# Minibinder variants against an HxlR family transcriptional regulator

The target is an HxlR family transcriptional regulator from Enterobacterales.

Target sequence: MKKSDWIRCDVMAKGCPSRTVLQHLSSKWGSLIVVALLSETHRFSSLKRKIDGISEKILSQNLQLLECDGMVIRHSFNEIPPHVEYSLTTLGKDVAIKLQELIFIIESSQEFVLNKK

Starting binder sequence: DSAYEAYFQRLKYLMKKYGLMDLLKNAKTDEDLFFALLDVFDELGKKPGREEFADIMSDMLSENPEAFVREFKKFLRREGLMN

Backbone model:
């Protein structure tokens, strides 16, 4: 985004670039990835193991999208063999915190269904 | 390079043992091979006792995809498994 001069993009507008980023962050895998990275930095394999059911291909694709969106940092330690870890940008952390709060609300309200009478 | 050699030898052995070599057969570009390798690692990780090795390979591929794919191609050609 090269020209973003105090004019906020309206996410309700079809052409708003924020829709694409929101789609990535609100997807099943995208949201889980950023929440998992909020708690700690991960290597690829540890992140896959933390997110039950995700395939290697899907994780790789989502990490690339989130990195391009400015949410995720891929940090190379320049070792032999190469050592890379994934973490959140400052923006990614802000987003992940809000997603974690949303998840907490959902988890906390499920008890109402079970508590009839 | 030599950092990959022992891992590639083990990967070759396991791919042949479990019939996974065919997952690579349609890879025409480096990008095709990258994604085919991710499929291999997913299938390998399902085999008893192989999850840890599959994780190591996934980490190595994700850490330097271009170098991994380049060196794996050289390895396959040397082993007579690629043209």
């Amino acid at each position: 985004m090269k020209k973003s001069d105090w004019i906020r993009c309206d996410v309700m507008a079809k052409g708003c670039p924020s829709r694409t980023v929101l789609q990535h962050l609100s997807s099943k895998w995208g949201s889980l990835i950023v929440v998992a990275l909020l708690s700690e930095t991960h290597r690829f394999s540890s992140l896959k193991r933390k997110i039950d059911g995700i395939s290697e291909k899907i994780l790789s694709q989502n990490l690339q999208l989130l990195e391009c969106d400015g949410m995720v940092i891929r940090h190379s330690f320049n070792e032999i063999p190469p050592h890379v870890e994934y973490s959140l940008t400052t923006l990614g952390k802000d987003v992940a915190i809000k997603l974690q709060e949303l998840i907490f609300i959902i988890e906390s309200s499920q008890e109402f269904v079970l508590n009839k009478k | 390079d030599s950092a990959y050699e022992a891992y590639f030898q083990r990967l070759k052995y396991l791919m042949k043992k479990y019939g996974l070599m065919d997952l690579l057969k349609n890879a025409k570009t480096d990008e095709d091979l990258f994604f085919a390798l991710l499929d291999v690692f997913d299938e390998l990780g399902k085999k008893p006792g192989r999850e840890e090795f599959a994780d190591i390979m996934s980490d190595m591929l994700s850490e330097n995809p271009e170098a991994f794919v380049r060196e794996f191609k050289k390895f396959l050609r040397r082993e007579g498994l690629m043209n």

All structures and binding outcomes described here are computed predictions, not measurements.

## Binder helix 4 and the adjoining loop

The first variant carries Glu51→Gln in binder helix 4, replacing a negative charge with a neutral amide of similar size. The starting design has no reliable placement on the target, so Glu51 has no assignable partners. By prediction, the variant probably binds about as strongly as the start. It also lacks a settled position, leaving no contacts to interpret. The start remains the best design so far.

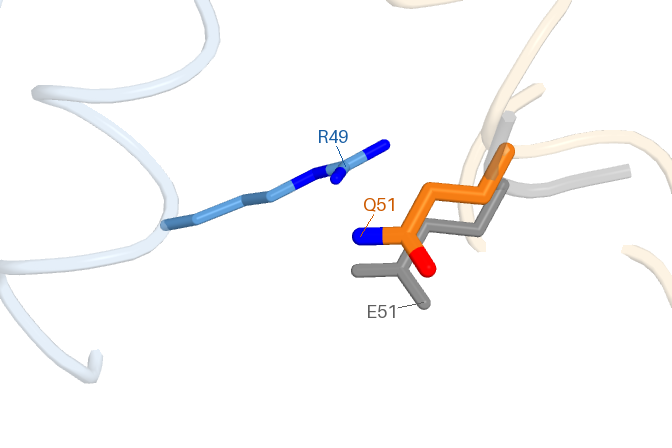
Glu51→Gln with target Arg49, showing the old side chain in gray, the new one in orange and the target in blue. Here and below, any dashes link polar atoms that lie close in one sampled model; the discussion ignores those that don't recur across predictions.

Ser62→Met, farther along helix 4, exchanges a small polar residue, likewise without assignable contacts, for a long nonpolar one. The predicted effect on binding is favorable. The binder now takes a defined position, with Met62 lying against target Phe44 and Ser60 and its backbone hydrogen bonding to target Arg74. Methionine plausibly supplies a hydrophobic anchor beside the aromatic ring that serine cannot. This variant becomes the best design so far, and Met62 is carried forward.

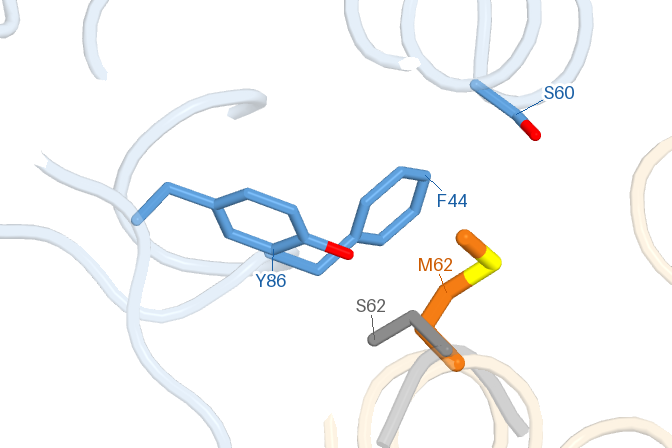
Ser62→Met with target Phe44, Ser60 and Tyr86.

Asn64→Tyr puts an aromatic ring in the loop after helix 4, where asparagine only grazes target Arg74. Against the best design so far, predicted binding is a tie. Tyr64 rests on target Pro82, and binder Glu63 gains a hydrogen bond to the backbone of target Val84. Aromatic rings often pair well with proline, but the added contacts bring no clear benefit here and do not explain the tie. Asn64 stays.

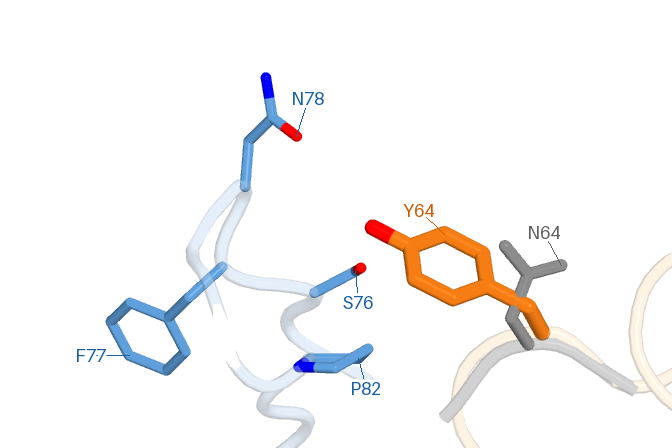
Asn64→Tyr with target Ser76, Phe77, Asn78 and Pro82.

## Aspartates on binder helices 3 and 4

Asp42→Leu makes a charged position in helix 3 hydrophobic. Asp42 forms a salt bridge with target Lys48, contacts target Ser55 and Glu56, and hydrogen bonds to the backbone of that glutamate, although their negative charges lie close together. Incorporating the change is predicted to reduce affinity sharply. The binder no longer has a dependable placement. Leucine's side chain can form neither the salt bridge nor the hydrogen bond, which probably matter far more than any repulsion it relieves. Asp42 is kept.

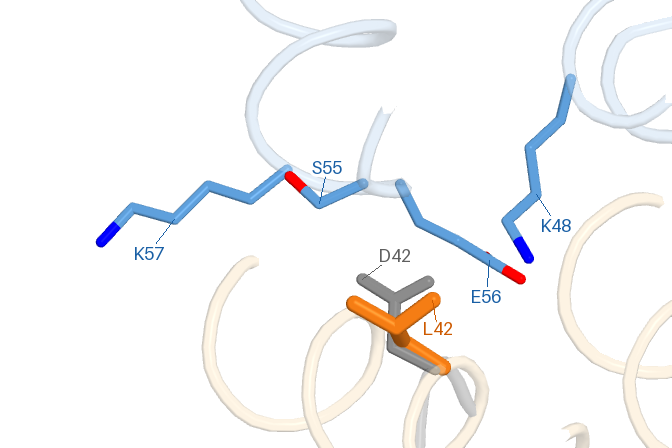
Asp42→Leu, laid onto the earlier design's pose, with target Lys48, Ser55, Glu56 and Lys57.

Asp59→Gln lengthens and neutralizes a side chain in helix 4. The aspartate sits against target Arg43 and Ser45, hydrogen bonding to both the backbone and the side chain of that serine. The variant is expected to bind much less strongly, and its position on the target becomes uncertain. A short carboxylate seems to provide the right geometry for these bonds, along with a charge that suits the nearby arginine. Glutamine is polar too, but differs in both reach and charge. Asp59 stays.

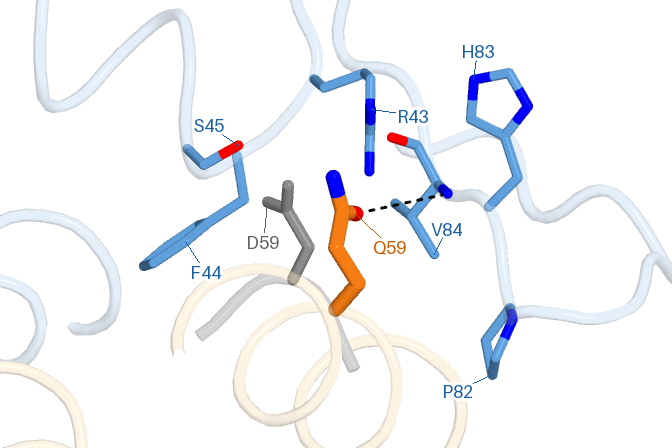
Asp59→Gln with target Arg43, Phe44, Ser45, Pro82, His83 and Val84.

## Around target Phe44, Glu56 and Lys57

Leu38→Met swaps a branched side chain in helix 3 for a more flexible, unbranched one. Leu38 nestles against target Phe44, Glu56 and Lys57. The computed call on binding is unfavorable. Met38 touches target Glu56 and Ser60, giving up the other partners, and binder Phe35 loses contact with target Gln61. Both residues are hydrophobic, so the cost probably comes from shape, with leucine seating this part of the helix better. The change is dropped.

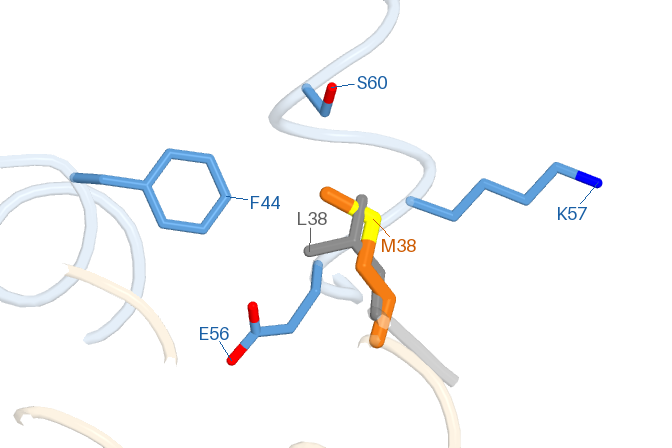
Leu38→Met with target Phe44, Glu56, Lys57 and Ser60.

Phe41→Lys introduces a positive charge in helix 3, where the ring makes only glancing contact with target Glu56. In predicted binding, the advantage goes to the best design so far, by a wide margin. The variant finds no reliable binding position, even though lysine could in principle pair with the glutamate. Such a faint original contact does not explain so large a loss. One possibility is that the ring supports the binder's own helix packing. Phe41 is retained.

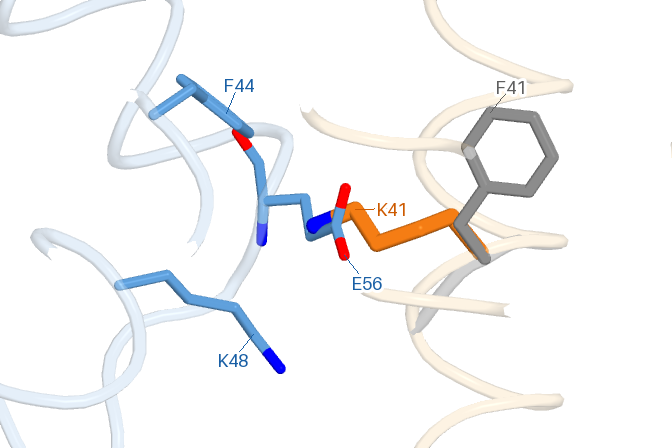
Phe41→Lys, laid onto the earlier design's pose, with target Phe44, Lys48 and Glu56.

Met62→Ala trims to a methyl group the helix 4 side chain that meets target Phe44 and Ser60. Incorporating it is predicted to reduce affinity. Ala62 still touches target Phe44 and keeps the backbone hydrogen bond to target Arg74, but no longer reaches target Ser60. Binder Leu38 also parts from target Phe44. With serine and alanine both ranking below methionine, this site appears to reward a side chain long enough to fill it. Met62 stays.

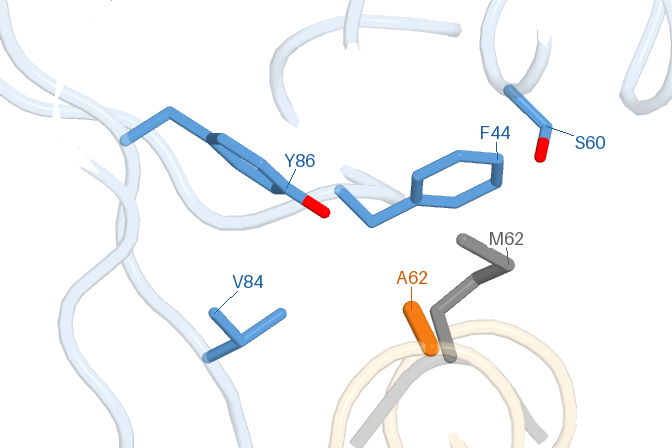
Met62→Ala with target Phe44, Ser60, Val84 and Tyr86.

Leu38→Tyr places a large ring with a hydroxyl group where helix 3 meets target Phe44, Glu56 and Lys57. As modelled, the variant probably binds far less strongly. No trustworthy arrangement of the complex emerges, so new contacts cannot be read. Tyrosine may be too bulky and rigid for the space leucine occupies, and its hydroxyl may lack a partner. Leu38 is kept.

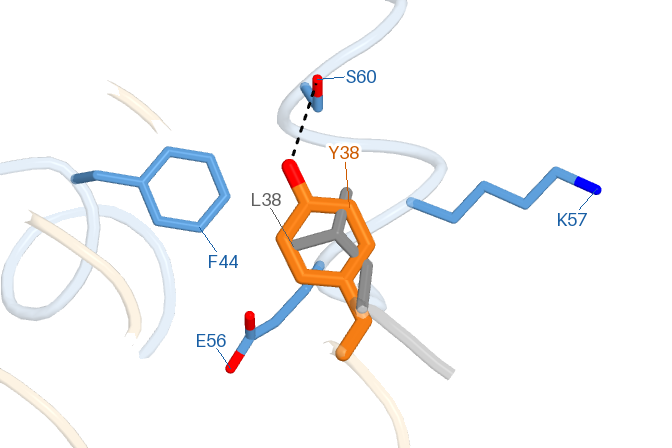
Leu38→Tyr with target Phe44, Glu56, Lys57 and Ser60.

Phe35→Gln replaces a helix 3 ring, which leans on target Lys57 and Gln61, with a polar amide. The predicted effect on binding is neutral. Gln35 keeps only the contact with target Lys57, and binder Leu38 loses target Phe44, while binder Asp39 gains a salt bridge to that same lysine. The new charge pair may offset the lost packing, suggesting that a ring is not essential here. With no clear gain, Phe35 stays.

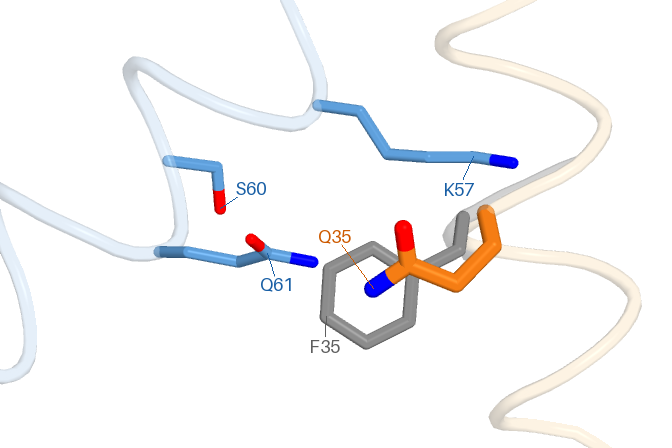
Phe35→Gln with target Lys57, Ser60 and Gln61.

Phe41→Ile keeps this helix 3 position hydrophobic but substitutes a smaller, branched side chain for the ring that brushes target Glu56. Set against the variant, the best design so far has the advantage in predicted binding. Ile41 makes fuller contact with target Glu56, yet binder Ser58 loses its hydrogen bond to that residue. Since lysine also fares poorly, phenylalanine may serve mainly to hold neighboring binder residues in place. The change is not kept.

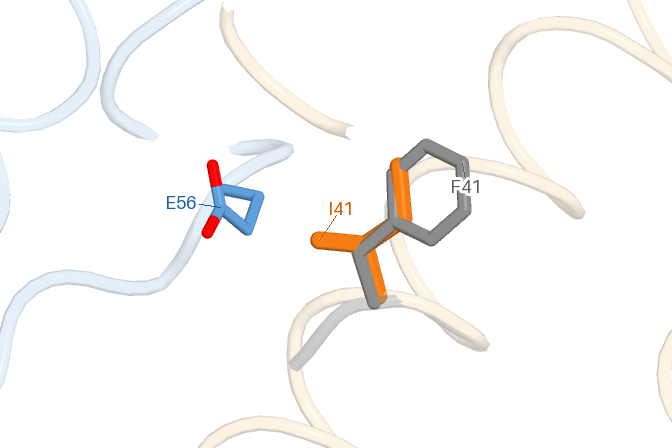
Phe41→Ile with target Glu56.

## Near target Arg74 and Phe44

Glu63→Ala removes a long acidic side chain at the end of helix 4. Glu63 forms a salt bridge with target Arg43, contacts target Pro82 and Val84, and hydrogen bonds through its backbone to target Arg74. Incorporating the change is predicted to boost affinity greatly. The Ala63 backbone bonds to both target Arg74 and Ser76, and the residue fits against target Pro82 and His83. Binder Tyr7, Ile56 and Met60 all gain contact with target Pro81, although binder Leu38 loses target Phe44.

The small side chain probably lets the target's proline-bearing loop settle closer to the binder, a fit worth more than the lost salt bridge. This variant becomes the best design so far, carrying Met62 and Ala63.

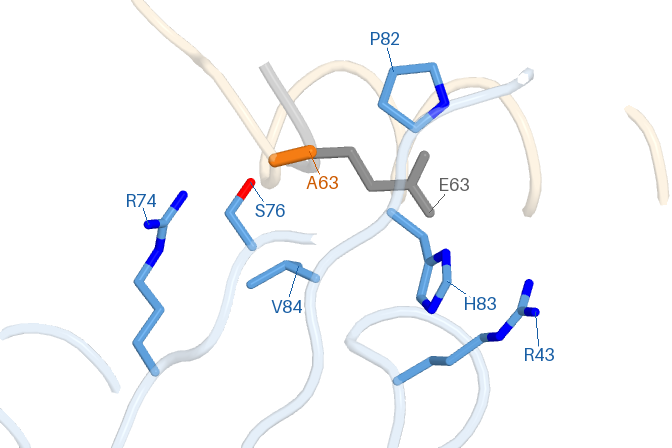
Glu63→Ala with target Arg43, Arg74, Ser76, Pro82, His83 and Val84.

Leu38→Phe enlarges the helix 3 residue that now touches target Glu56 and Lys57. The computed effect on binding is unfavorable. Phe38 reaches target Phe44 and keeps target Glu56, but loses target Lys57. Binder Asp42 also loses its packing against target Ser55 and Glu56 and its hydrogen bond to the latter's backbone. The ring seems to gain an aromatic contact by displacing a more valuable polar anchor. Leu38 stays, having outranked methionine, tyrosine and phenylalanine.

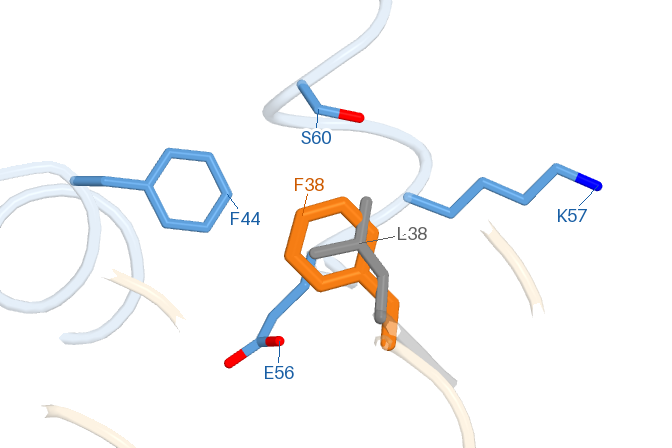
Leu38→Phe with target Phe44, Glu56, Lys57 and Ser60.

Pro65→Trp puts a bulky indole at the start of helix 5, where proline has only marginal contact with target Arg74. The variant is expected to bind about as strongly as the best design so far. Trp65 makes no consistent contact with the target, so its extra surface probably goes unused. Pro65 is retained.

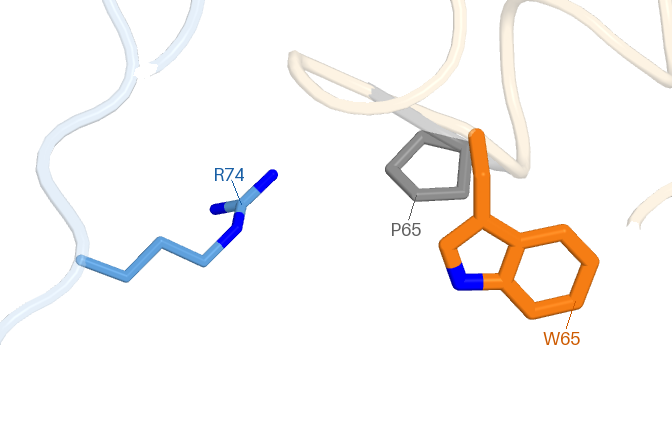
Pro65→Trp with target Arg74.

## Near target Arg49 and Pro82

Asp55→Glu adds one methylene to a helix 4 residue that touches target Ser45 and forms a salt bridge with target Arg49. Against the best design so far, modelled binding comes out even. Glu55 preserves both interactions, probably because the flexible arginine can accommodate a carboxylate at either length. Asp55 stays.

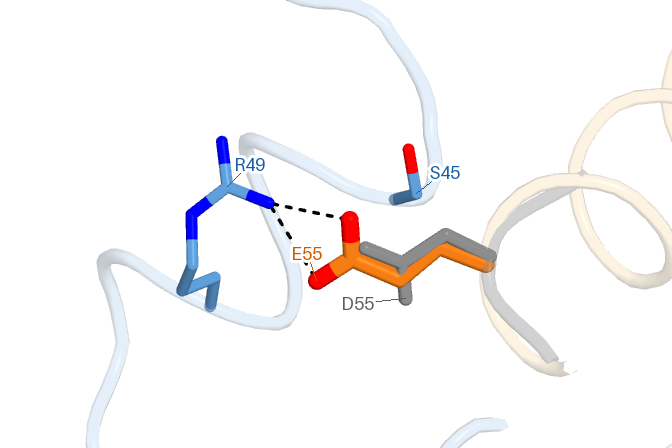
Asp55→Glu with target Ser45 and Arg49.

Glu51→Arg/Asn64→Tyr combines a charge reversal in helix 4 with an aromatic ring in the following loop. Glu51 lies against target Arg49, with a salt bridge and a backbone hydrogen bond to it, while Asn64 just skims target Arg74. Incorporating the pair is predicted to boost affinity. Arg51 still touches target Arg49, but loses both polar interactions and brings like charges together. Tyr64 spreads across target Ser76, Phe77, Asn78 and Pro82 and hydrogen bonds to the backbone of target Asn78.

Tyrosine has a broader footprint than in its earlier, neutral variant, perhaps because Ala63 now lets the loops approach. The contacts of Arg51 suggest no obvious benefit. Still, neither change is tested alone alongside Ala63, so the gain can be credited only to the pair. Both are kept.

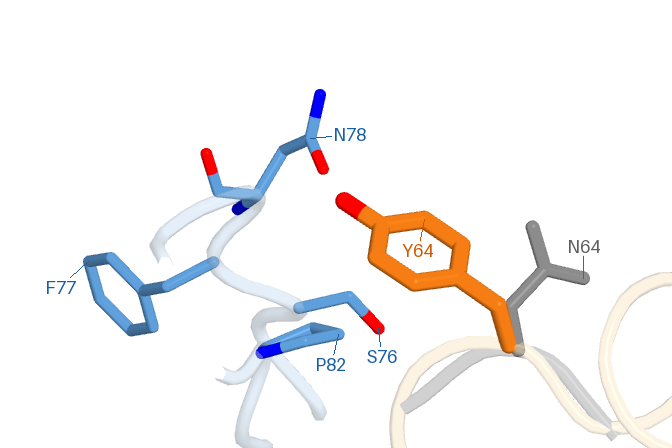
Asn64→Tyr with target Ser76, Phe77, Asn78 and Pro82.

## The whole interface

The best design overall carries Glu51→Arg/Ser62→Met/Glu63→Ala/Asn64→Tyr. Its interface is modelled with confidence, and its predicted binding is far better than that of the start.

Final binder sequence: DSAYEAYFQRLKYLMKKYGLMDLLKNAKTDEDLFFALLDVFDELGKKPGRREFADIMSDMLMAYPEAFVREFKKFLRREGLMN

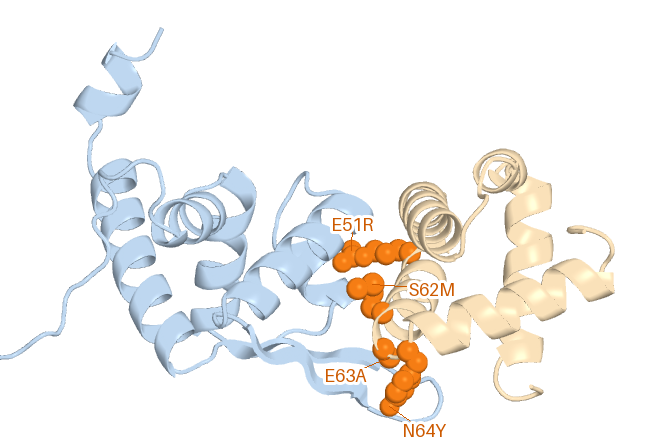
The final complex, with the target in pale blue, the binder in pale orange and the side chains that differ from the start as orange spheres.

The predictions favor a binder that engages this target through helices 3 and 4 and the following loop, with aspartates as polar anchors. Binder Asp42 pairs with target Lys48 and the backbone of target Glu56, while binder Asp59 holds target Ser45 and Arg43. Nonpolar positions need particular shapes: a long methionine at binder position 62 against target Phe44 and Ser60, leucine at 38, and phenylalanine at 41, whose role may be structural.

At binder position 63 the predictions favor a small alanine, with binder Tyr7, Ile56 and Met60 gathered around target Pro81. In that setting they also favor binder Tyr64 and Arg51, taken together. Binder positions 35, 55 and 65 tolerate the one substitution tried at each, though the change at 55 keeps the negative charge.

The predictions argue against replacing either anchoring aspartate with a neutral residue, shortening Met62, exchanging Phe41 for lysine or isoleucine, or putting methionine or an aromatic ring at binder position 38. They favor judging each side chain by its effect on the whole interface, since a gained contact can disturb a neighboring anchor and a surrendered salt bridge can allow a closer fit.